Engineer: What is the target?

Analyst: It is a bacterial NAD(P)-dependent oxidoreductase of the SDR family, possibly just one domain. The site comprises a strand, the helices beside it and the N-terminus. All structures and outcomes here are computed predictions, with no assay behind them.

Engineer: The target sequence is MDIAGSVALVTGSNRGIGRRFVEQLLERGAAKVYATARRPELVDVPGVEVLPLDITDEASVAAAATAAPDVTLLVN

The starting binder is EEFEEFIDIFGDFPLDEVDENPTEEELRELFEEYFDEDAEEEFERGMEMAKYFEGSPNFITIFIFYVEDDDEDTIFVIAIIGGKIYVFKFRQ

Predicted complex (target, then binder):
Amino acid sequence: MDIAGSVALVTGSNRGIGRRFVEQLLERGAAKVYATARRPELVDVPGVEVLPLDITDEASVAAAATAAPDVTLLVN
Amino acid sequence: EEFEEFIDIFGDFPLDEVDENPTEEELRELFEEYFDEDAEEEFERGMEMAKYFEGSPNFITIFIFYVEDDDEDTIFVIAIIGGKIYVFKFRQ
Repeated sequence: MDIAGSVALVTGSNRGIGRRFVEQLLERGAAKVYATARRPELVDVPGVEVLPLDITDEASVAAAATAAPDVTLLVN
Repeated sequence: EEFEEFIDIFGDFPLDEVDENPTEEELRELFEEYFDEDAEEEFERGMEMAKYFEGSPNFITIFIFYVEDDDEDTIFVIAIIGGKIYVFKFRQ
């Protein structure tokens, strides 16, 4: 697994380690990180693209996939 | 190794064990023993969600579960790479 150059989408912002994982991906050279949450206004990590995502809502998932078609690493 | 960089992210939690390619029954037992029903549902929904992003031959899905106990905290990471499942257990 190669973090450098990867495009990551991170869910689970309601878990205590999600923010730290996003920061680590950026520090290790990920090309782009989509930080997602049901309440995107609560995401305050610099350098990420913030997307709303409700994994229980298929339309929300489809919209996120359309907005982030370049994802190579999905983190839940 | 191709997981070494990933493992370093959790460097504050020592890696306790790695299970390569557990059966579906073994995964179910893991969820029943260590997780609640919300975690199992979230895993299933995440696997379904991954189908919307499968555009790359090198697509990787990981799940991060935090288990809090009286005296120790455990992080389980489930990685799906090329159809193989890896379970990493990190324990403080």

How do they meet?

Analyst: Binder strand 2 pairs with the target's backbone from T72 to N76. On one side, binder helix 1 covers target M1, I3 and F21. On the other, helix 3 lies against target I55, V61 and their neighbours.

Engineer: What does D8E+I62V+A79M do to the binder?

Analyst: It ranks about the same, so the start remains the reference. In helix 1, the longer E8 forms a salt bridge with target R28. In strand 2, V62 keeps the backbone pairing but loses target F21, while M79 in strand 3 only grazes target M1. Gains and losses may cancel.

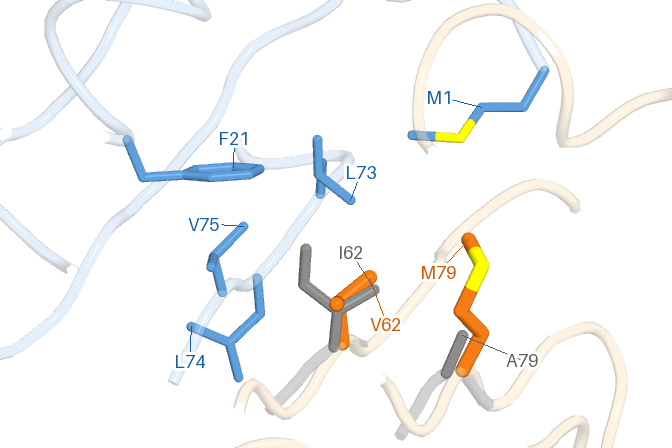
I62V and A79M near target M1, F21 and L73 to V75, with old side chains gray, new ones orange and target residues blue. Each close-up shows one of several predicted models, with close polar atoms joined by dashes; the text counts only contacts that most of the models share.

Engineer: And F10L+I64V+V77M?

Analyst: Computed binding goes up, and this becomes the reference. L10 in helix 1 still rests on target F21. V64 in strand 2 trades target V75 for I17, retaining F21 and its backbone bond to N76. M77 in strand 3 makes no lasting contact. Smaller hydrophobic residues may fit better around F21, but no single change can be credited.

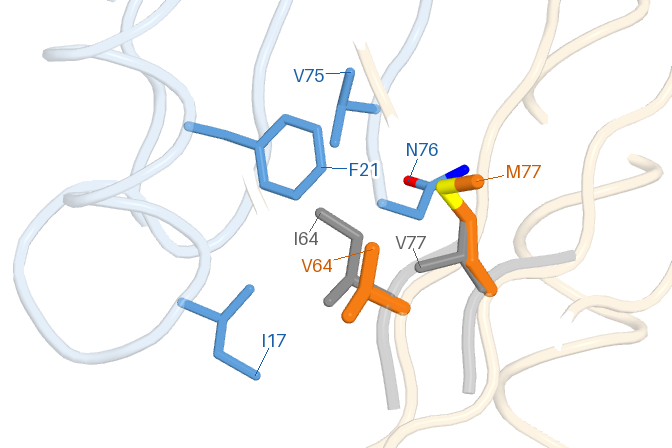
I64V and V77M with target I17, F21, V75 and N76.

Engineer: How does G55K fare?

Analyst: It ranks better and is carried forward. The loop glycine has no steady contact, and lysine merely brushes target P69, which explains little. Restricting the loop's flexibility or offsetting some of the binder's negative charge might help.

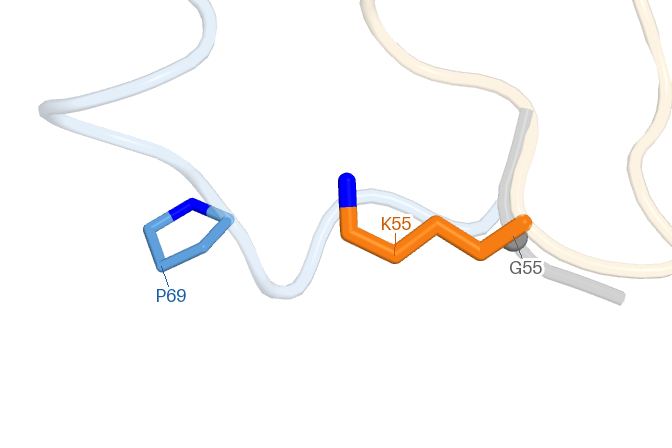
G55K beside target P69.

Engineer: What about R45E+F63Q+I75E?

Analyst: The modelled interface deteriorates sharply. E45 in helix 3 still touches target T56, and Q63 in strand 2 adds a hydrogen bond to target N76. E75 in strand 3 loses a faint contact with target I17. Replacing two hydrophobic strand residues with polar ones may unsettle the binder, which one hydrogen bond would hardly repay.

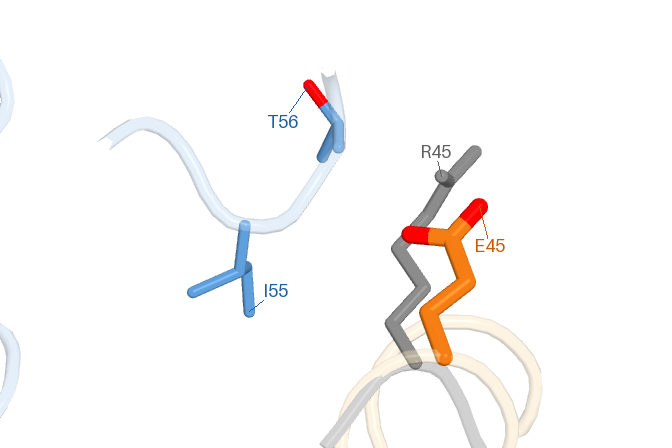
R45E with target I55 and T56.

Engineer: What happens with E5F?

Analyst: Computed binding goes down. In helix 1, phenylalanine removes a like-charge pairing with target D2 and reaches target L25 and R28. However, the glutamate's hydrogen bond to the target I3 backbone disappears, as does binder F6's contact with I3. Those interactions seem worth more than the added hydrophobic surface.

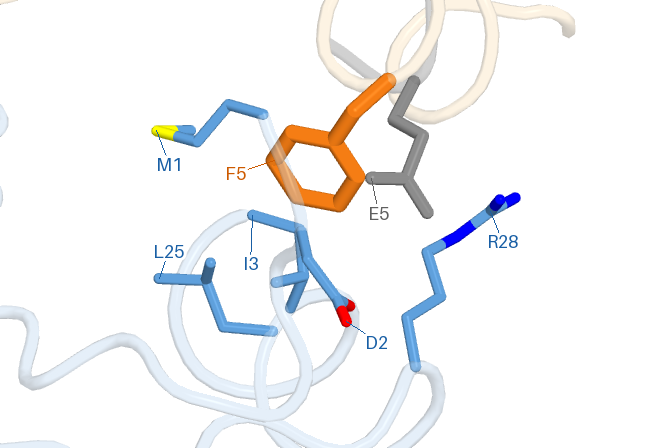
E5F with target M1, D2, I3, L25 and R28.

Engineer: And I9Y+Y52E+V64W?

Analyst: That ranks far worse, and the model cannot place the binder with confidence. In the reference, I9 sits against target F21, Q24 and R28, V64 against target I17 and F21, and Y52 against target E58, V61 and A62. Two large rings could crowd F21, and E52 could repel target E58, but both ideas are conjecture.

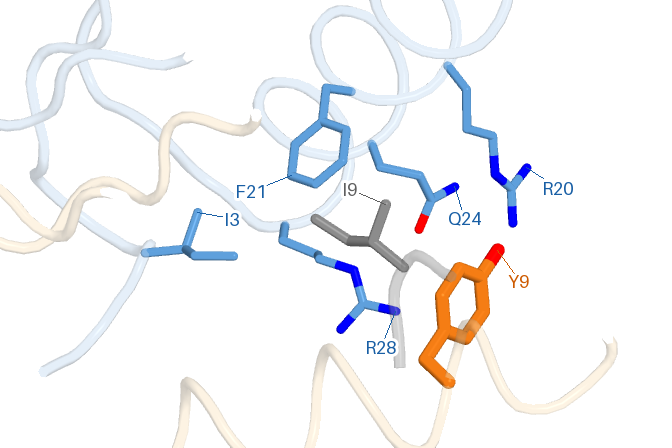
I9Y laid onto the earlier design's pose, with target I3, R20, F21, Q24 and R28.

Engineer: What comes of I81Y?

Analyst: Computed binding holds level, and the reference stays. Neither residue at this strand 3 position makes steady contact with the target, which may be why the ring is tolerated.

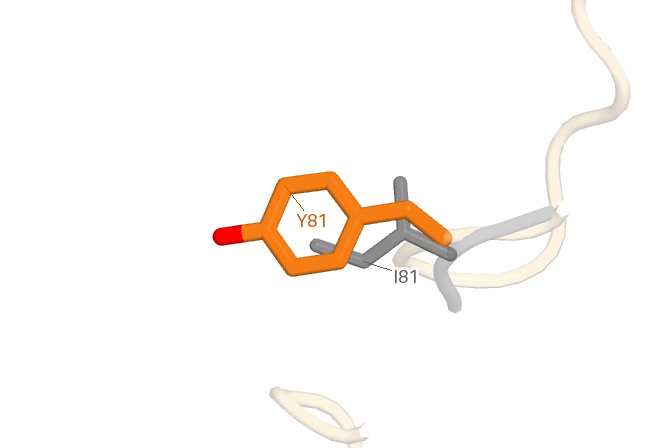
I81Y, with no target residue close enough to draw.

Engineer: How about M49Y+F59N+F63S?

Analyst: The design ranks worse. Y49 in helix 3 keeps methionine's contacts with target I55, V61 and L74, and both it and S63 hydrogen-bond to target N76. N59, in the loop before strand 2, bonds to the target V71 backbone but loses phenylalanine's packing on V71 and L74. The new polar bonds apparently do not replace two phenyl rings.

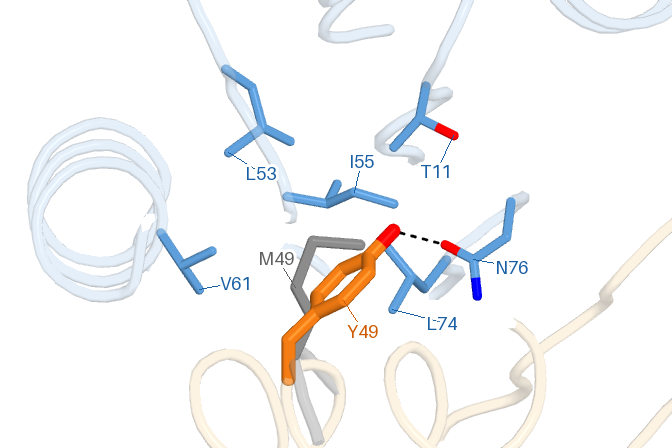
M49Y with target T11, L53, I55, V61, L74 and N76.

Engineer: And M49L+N58E+F59S?

Analyst: The modelled interface deteriorates. L49 exchanges target I55 for L53, and the binder's new loop residue E58 only skims target M1. S59 gives up target V71 and L74, barely reaching T72. Both designs lacking F59 decline, suggesting that its hydrophobic cover matters, though neither isolates it.

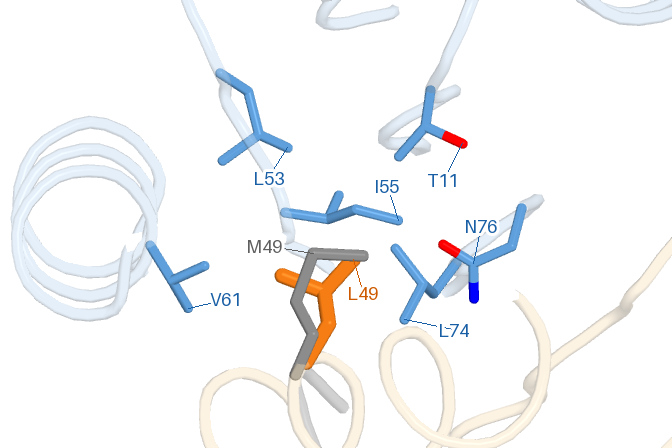
M49L with target T11, L53, I55, V61, L74 and N76.

Engineer: What does R45H+V64W+I75F give?

Analyst: Computed binding falls. H45 adds contact with target I55, and binder F75 settles against target I17. W64 keeps target F21 and the backbone pairing, but it and binder Y66 both lose I17. The larger rings may disturb the fit there, consistent with the earlier W64 design.

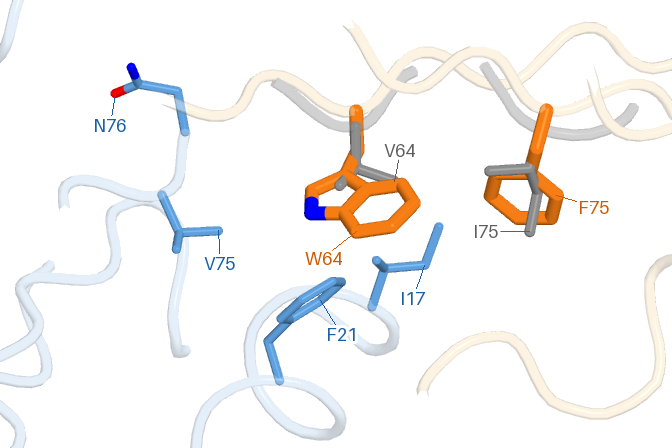
V64W and I75F with target I17, F21, V75 and N76.

Engineer: What about D8G?

Analyst: The ranking is essentially unchanged, so the reference keeps D8. The aspartate hardly touches target R28, and glycine hydrogen-bonds to it through the backbone. In this design, the side chain seems to contribute little.

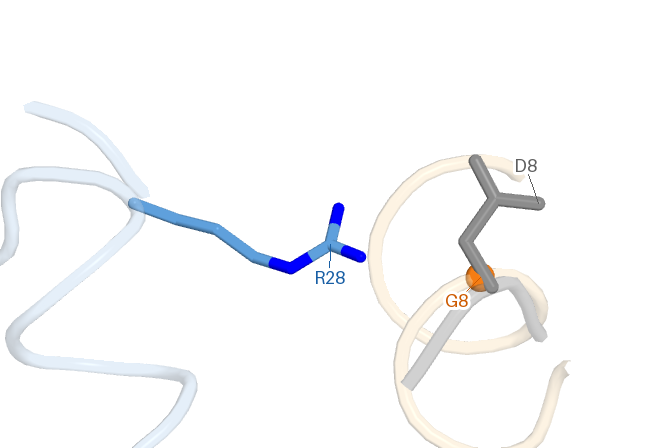
D8G beside target R28.

Engineer: And M49N+I60T+I62V?

Analyst: The modelled interface improves, making this the reference. N49 gives up packing on target I55 and L74 but hydrogen-bonds to the I55 backbone and still touches target V61. In strand 2, T60 preserves isoleucine's contacts with target M1 and L73, while V62 loses packing on target L73 and V75 and gains a further hydrogen bond to N76. Both keep the pairing and, being beta-branched, suit a strand. Binder F6 also regains target F21. The credit belongs to the set, especially as I62V appeared earlier in a neutral step.

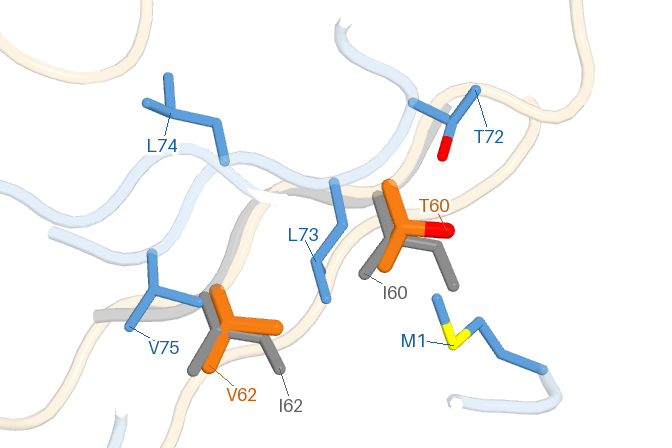
I60T and I62V with target M1 and T72 to V75.

Engineer: What does D8E do on this reference?

Analyst: Computed binding drops steeply. Unlike in the first step, E8 forms no salt bridge with target R28, or any lasting contact. Binder I9 loses R28, F6 loses target I3, and T60 loses target M1. Helix 1 may be sitting differently, so a change tolerated in one background can be costly in another.

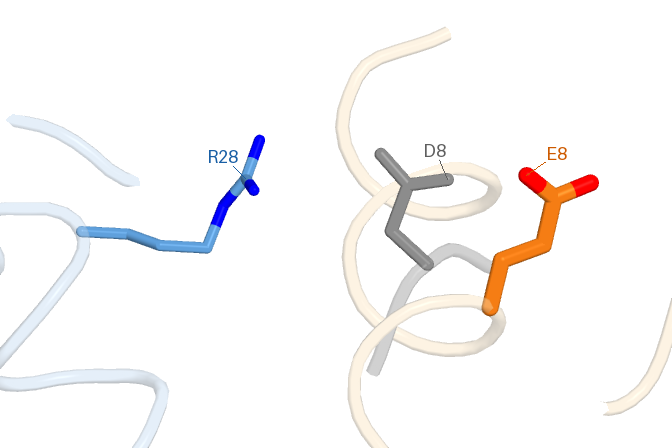
D8E beside target R28.

Engineer: And D8Q?

Analyst: It ranks far worse. Q8 makes a backbone hydrogen bond to target R28, but binder I9 again loses that residue, and binder E2 and F3 lose target M1. Both longer side chains may shift helix 1 in this background, although the contacts do not show why.

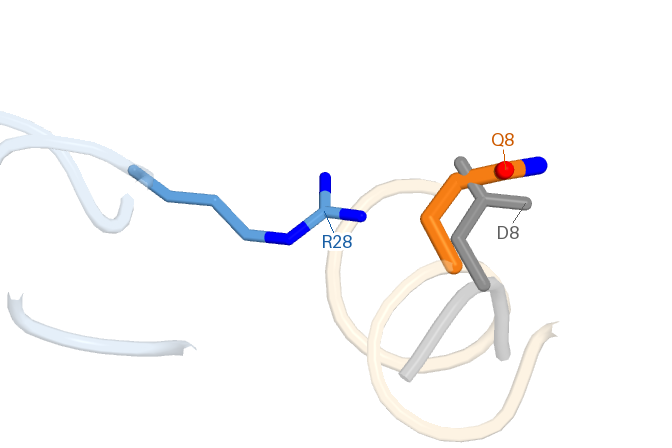
D8Q beside target R28.

Engineer: How does T61N+F63I+Q92V turn out?

Analyst: The modelled interface deteriorates markedly. N61 in strand 2 gains a hydrogen bond to target N76, I63 still lies against N76, and the terminal V92 makes no steady contact. These contacts do not explain so large a drop. Asparagine's lower strand propensity or the missing F63 ring may contribute.

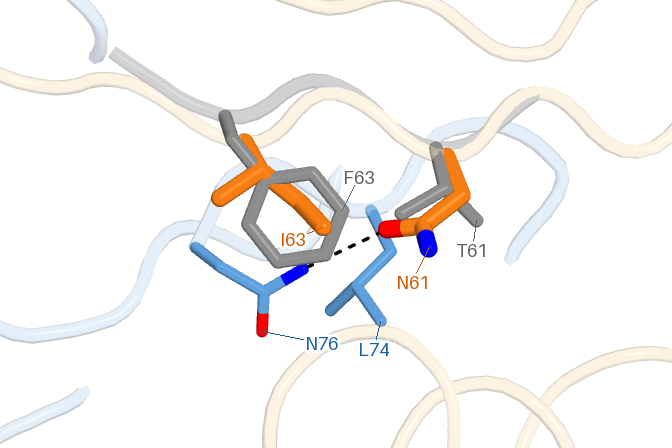
T61N and F63I with target L74 and N76.

Engineer: What about I81Y in this background?

Analyst: Computed binding stays about where it is, and so does the reference. Tyrosine now rests on target M1, which isoleucine only grazes, but the extra contact brings no evident benefit.

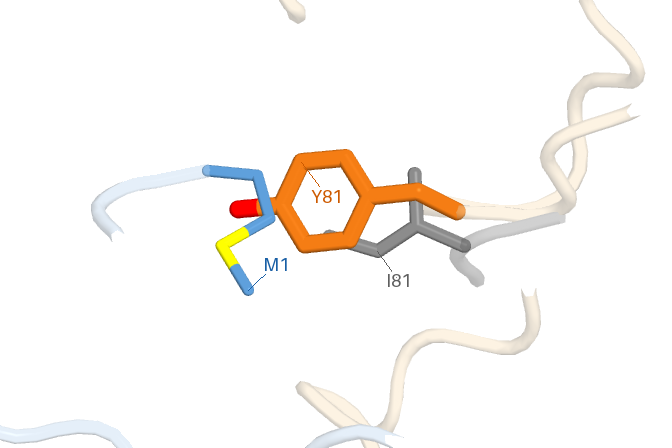
I81Y beside target M1.

Engineer: And E48K?

Analyst: That ranks worse. The helix 3 glutamate has no steady target contact, and lysine only brushes target E58, without a salt bridge. The contacts leave the decline unexplained; the charge reversal might disturb the binder's own helix.

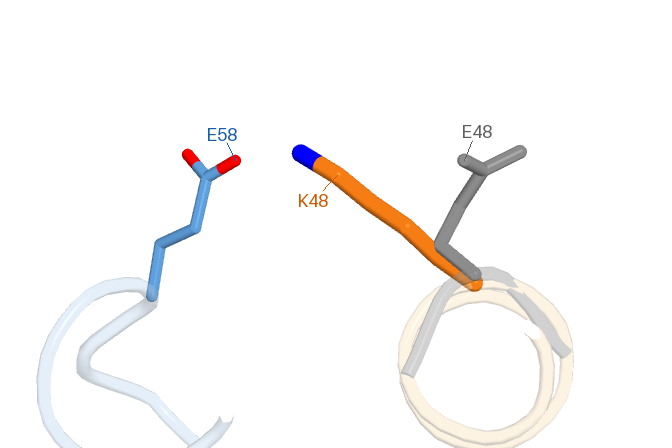
E48K beside target E58.

Engineer: What follows from F3Q+I9M+N58H?

Analyst: Computed binding goes down a long way. Near the binder's N-terminus, Q3 loses phenylalanine's contact with target M1. M9 reaches further, to target I3 and L25, but lacks I9's backbone bond to target R20, and binder F6 loses target I3 and F21. H58 hardly touches target T72, like the asparagine before it. The longer methionine may displace F6, though the missing F3 could matter too.

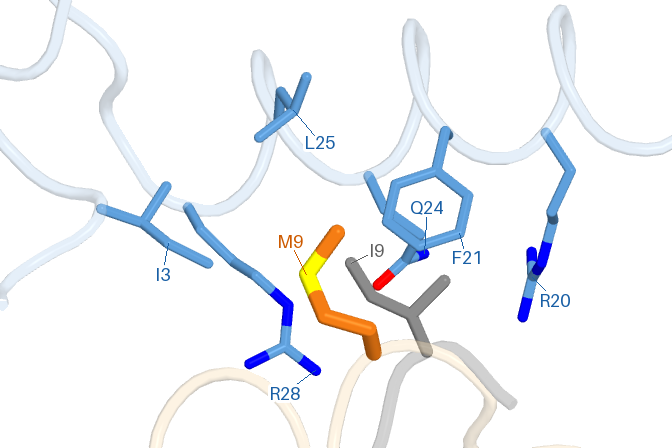
I9M with target I3, R20, F21, Q24, L25 and R28.

Engineer: And F6L+G46E+F63I?

Analyst: The design ranks much worse. F6 bridges target M1, I3, F21 and L73, whereas leucine reaches only M1. E46 in helix 3 moves against target N76, while I63 retains only slight contact there. Emptying the hydrophobic patch under helix 1 is a plausible cause, but every design replacing F63 also declines.

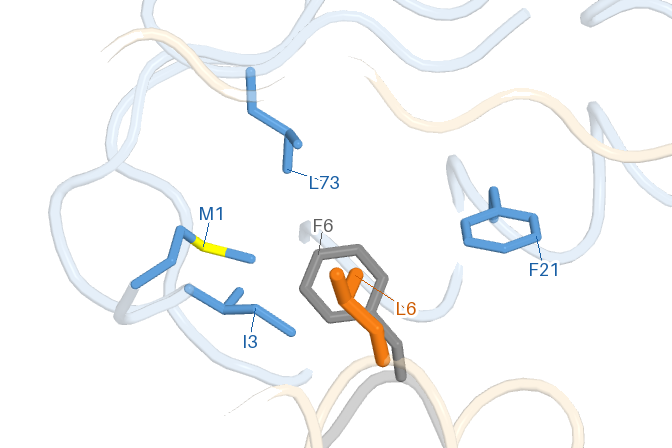
F6L with target M1, I3, F21 and L73.

Engineer: Which design is best overall?

Analyst: The one carrying F10L+M49N+G55K+I60T+I62V+I64V+V77M. It ranks far better than the start, and its predicted interface is confident. Its sequence is EEFEEFIDILGDFPLDEVDENPTEEELRELFEEYFDEDAEEEFERGMENAKYFEKSPNFTTVFVFYVEDDDEDTIFMIAIIGGKIYVFKFRQ

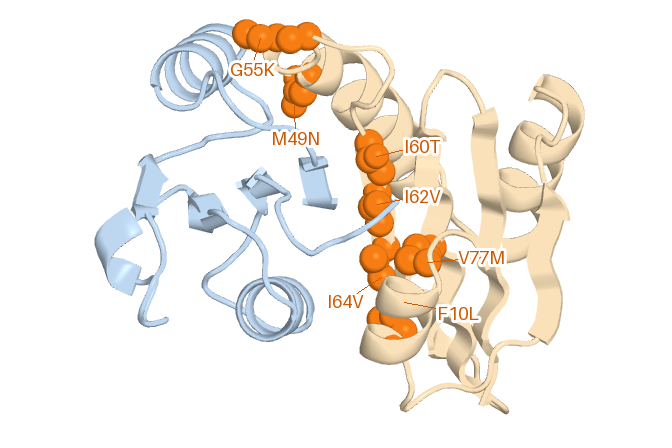
The final complex, with the target pale blue, the binder pale orange and side chains that differ from the start as orange spheres.

Engineer: So what does this target want from a binder?

Analyst: The predictions favor a strand paired with target T72, L74 and N76, with small beta-branched residues at binder positions 60, 62 and 64. On one flank, binder F3, F6, I9 and L10 supply hydrophobic cover for target M1, I3, F21 and L73, while binder E5 hydrogen-bonds to the I3 backbone. On the other, binder Y52, F53 and F59 lay aromatic rings across the surface from target V61 to L74, with Y52 bonding to target E58 and N49 to the target I55 backbone. The best design also keeps F63 against target N76, and lysine at binder position 55.

As single changes, the predictions disfavor E5F, E48K and, in the final background, D8E and D8Q. With less certainty, because the changes come in groups, they argue against larger residues at binder positions 9 and 64, shrinking F6, and trading F59 or F63 for polar side chains, even when those add a hydrogen bond.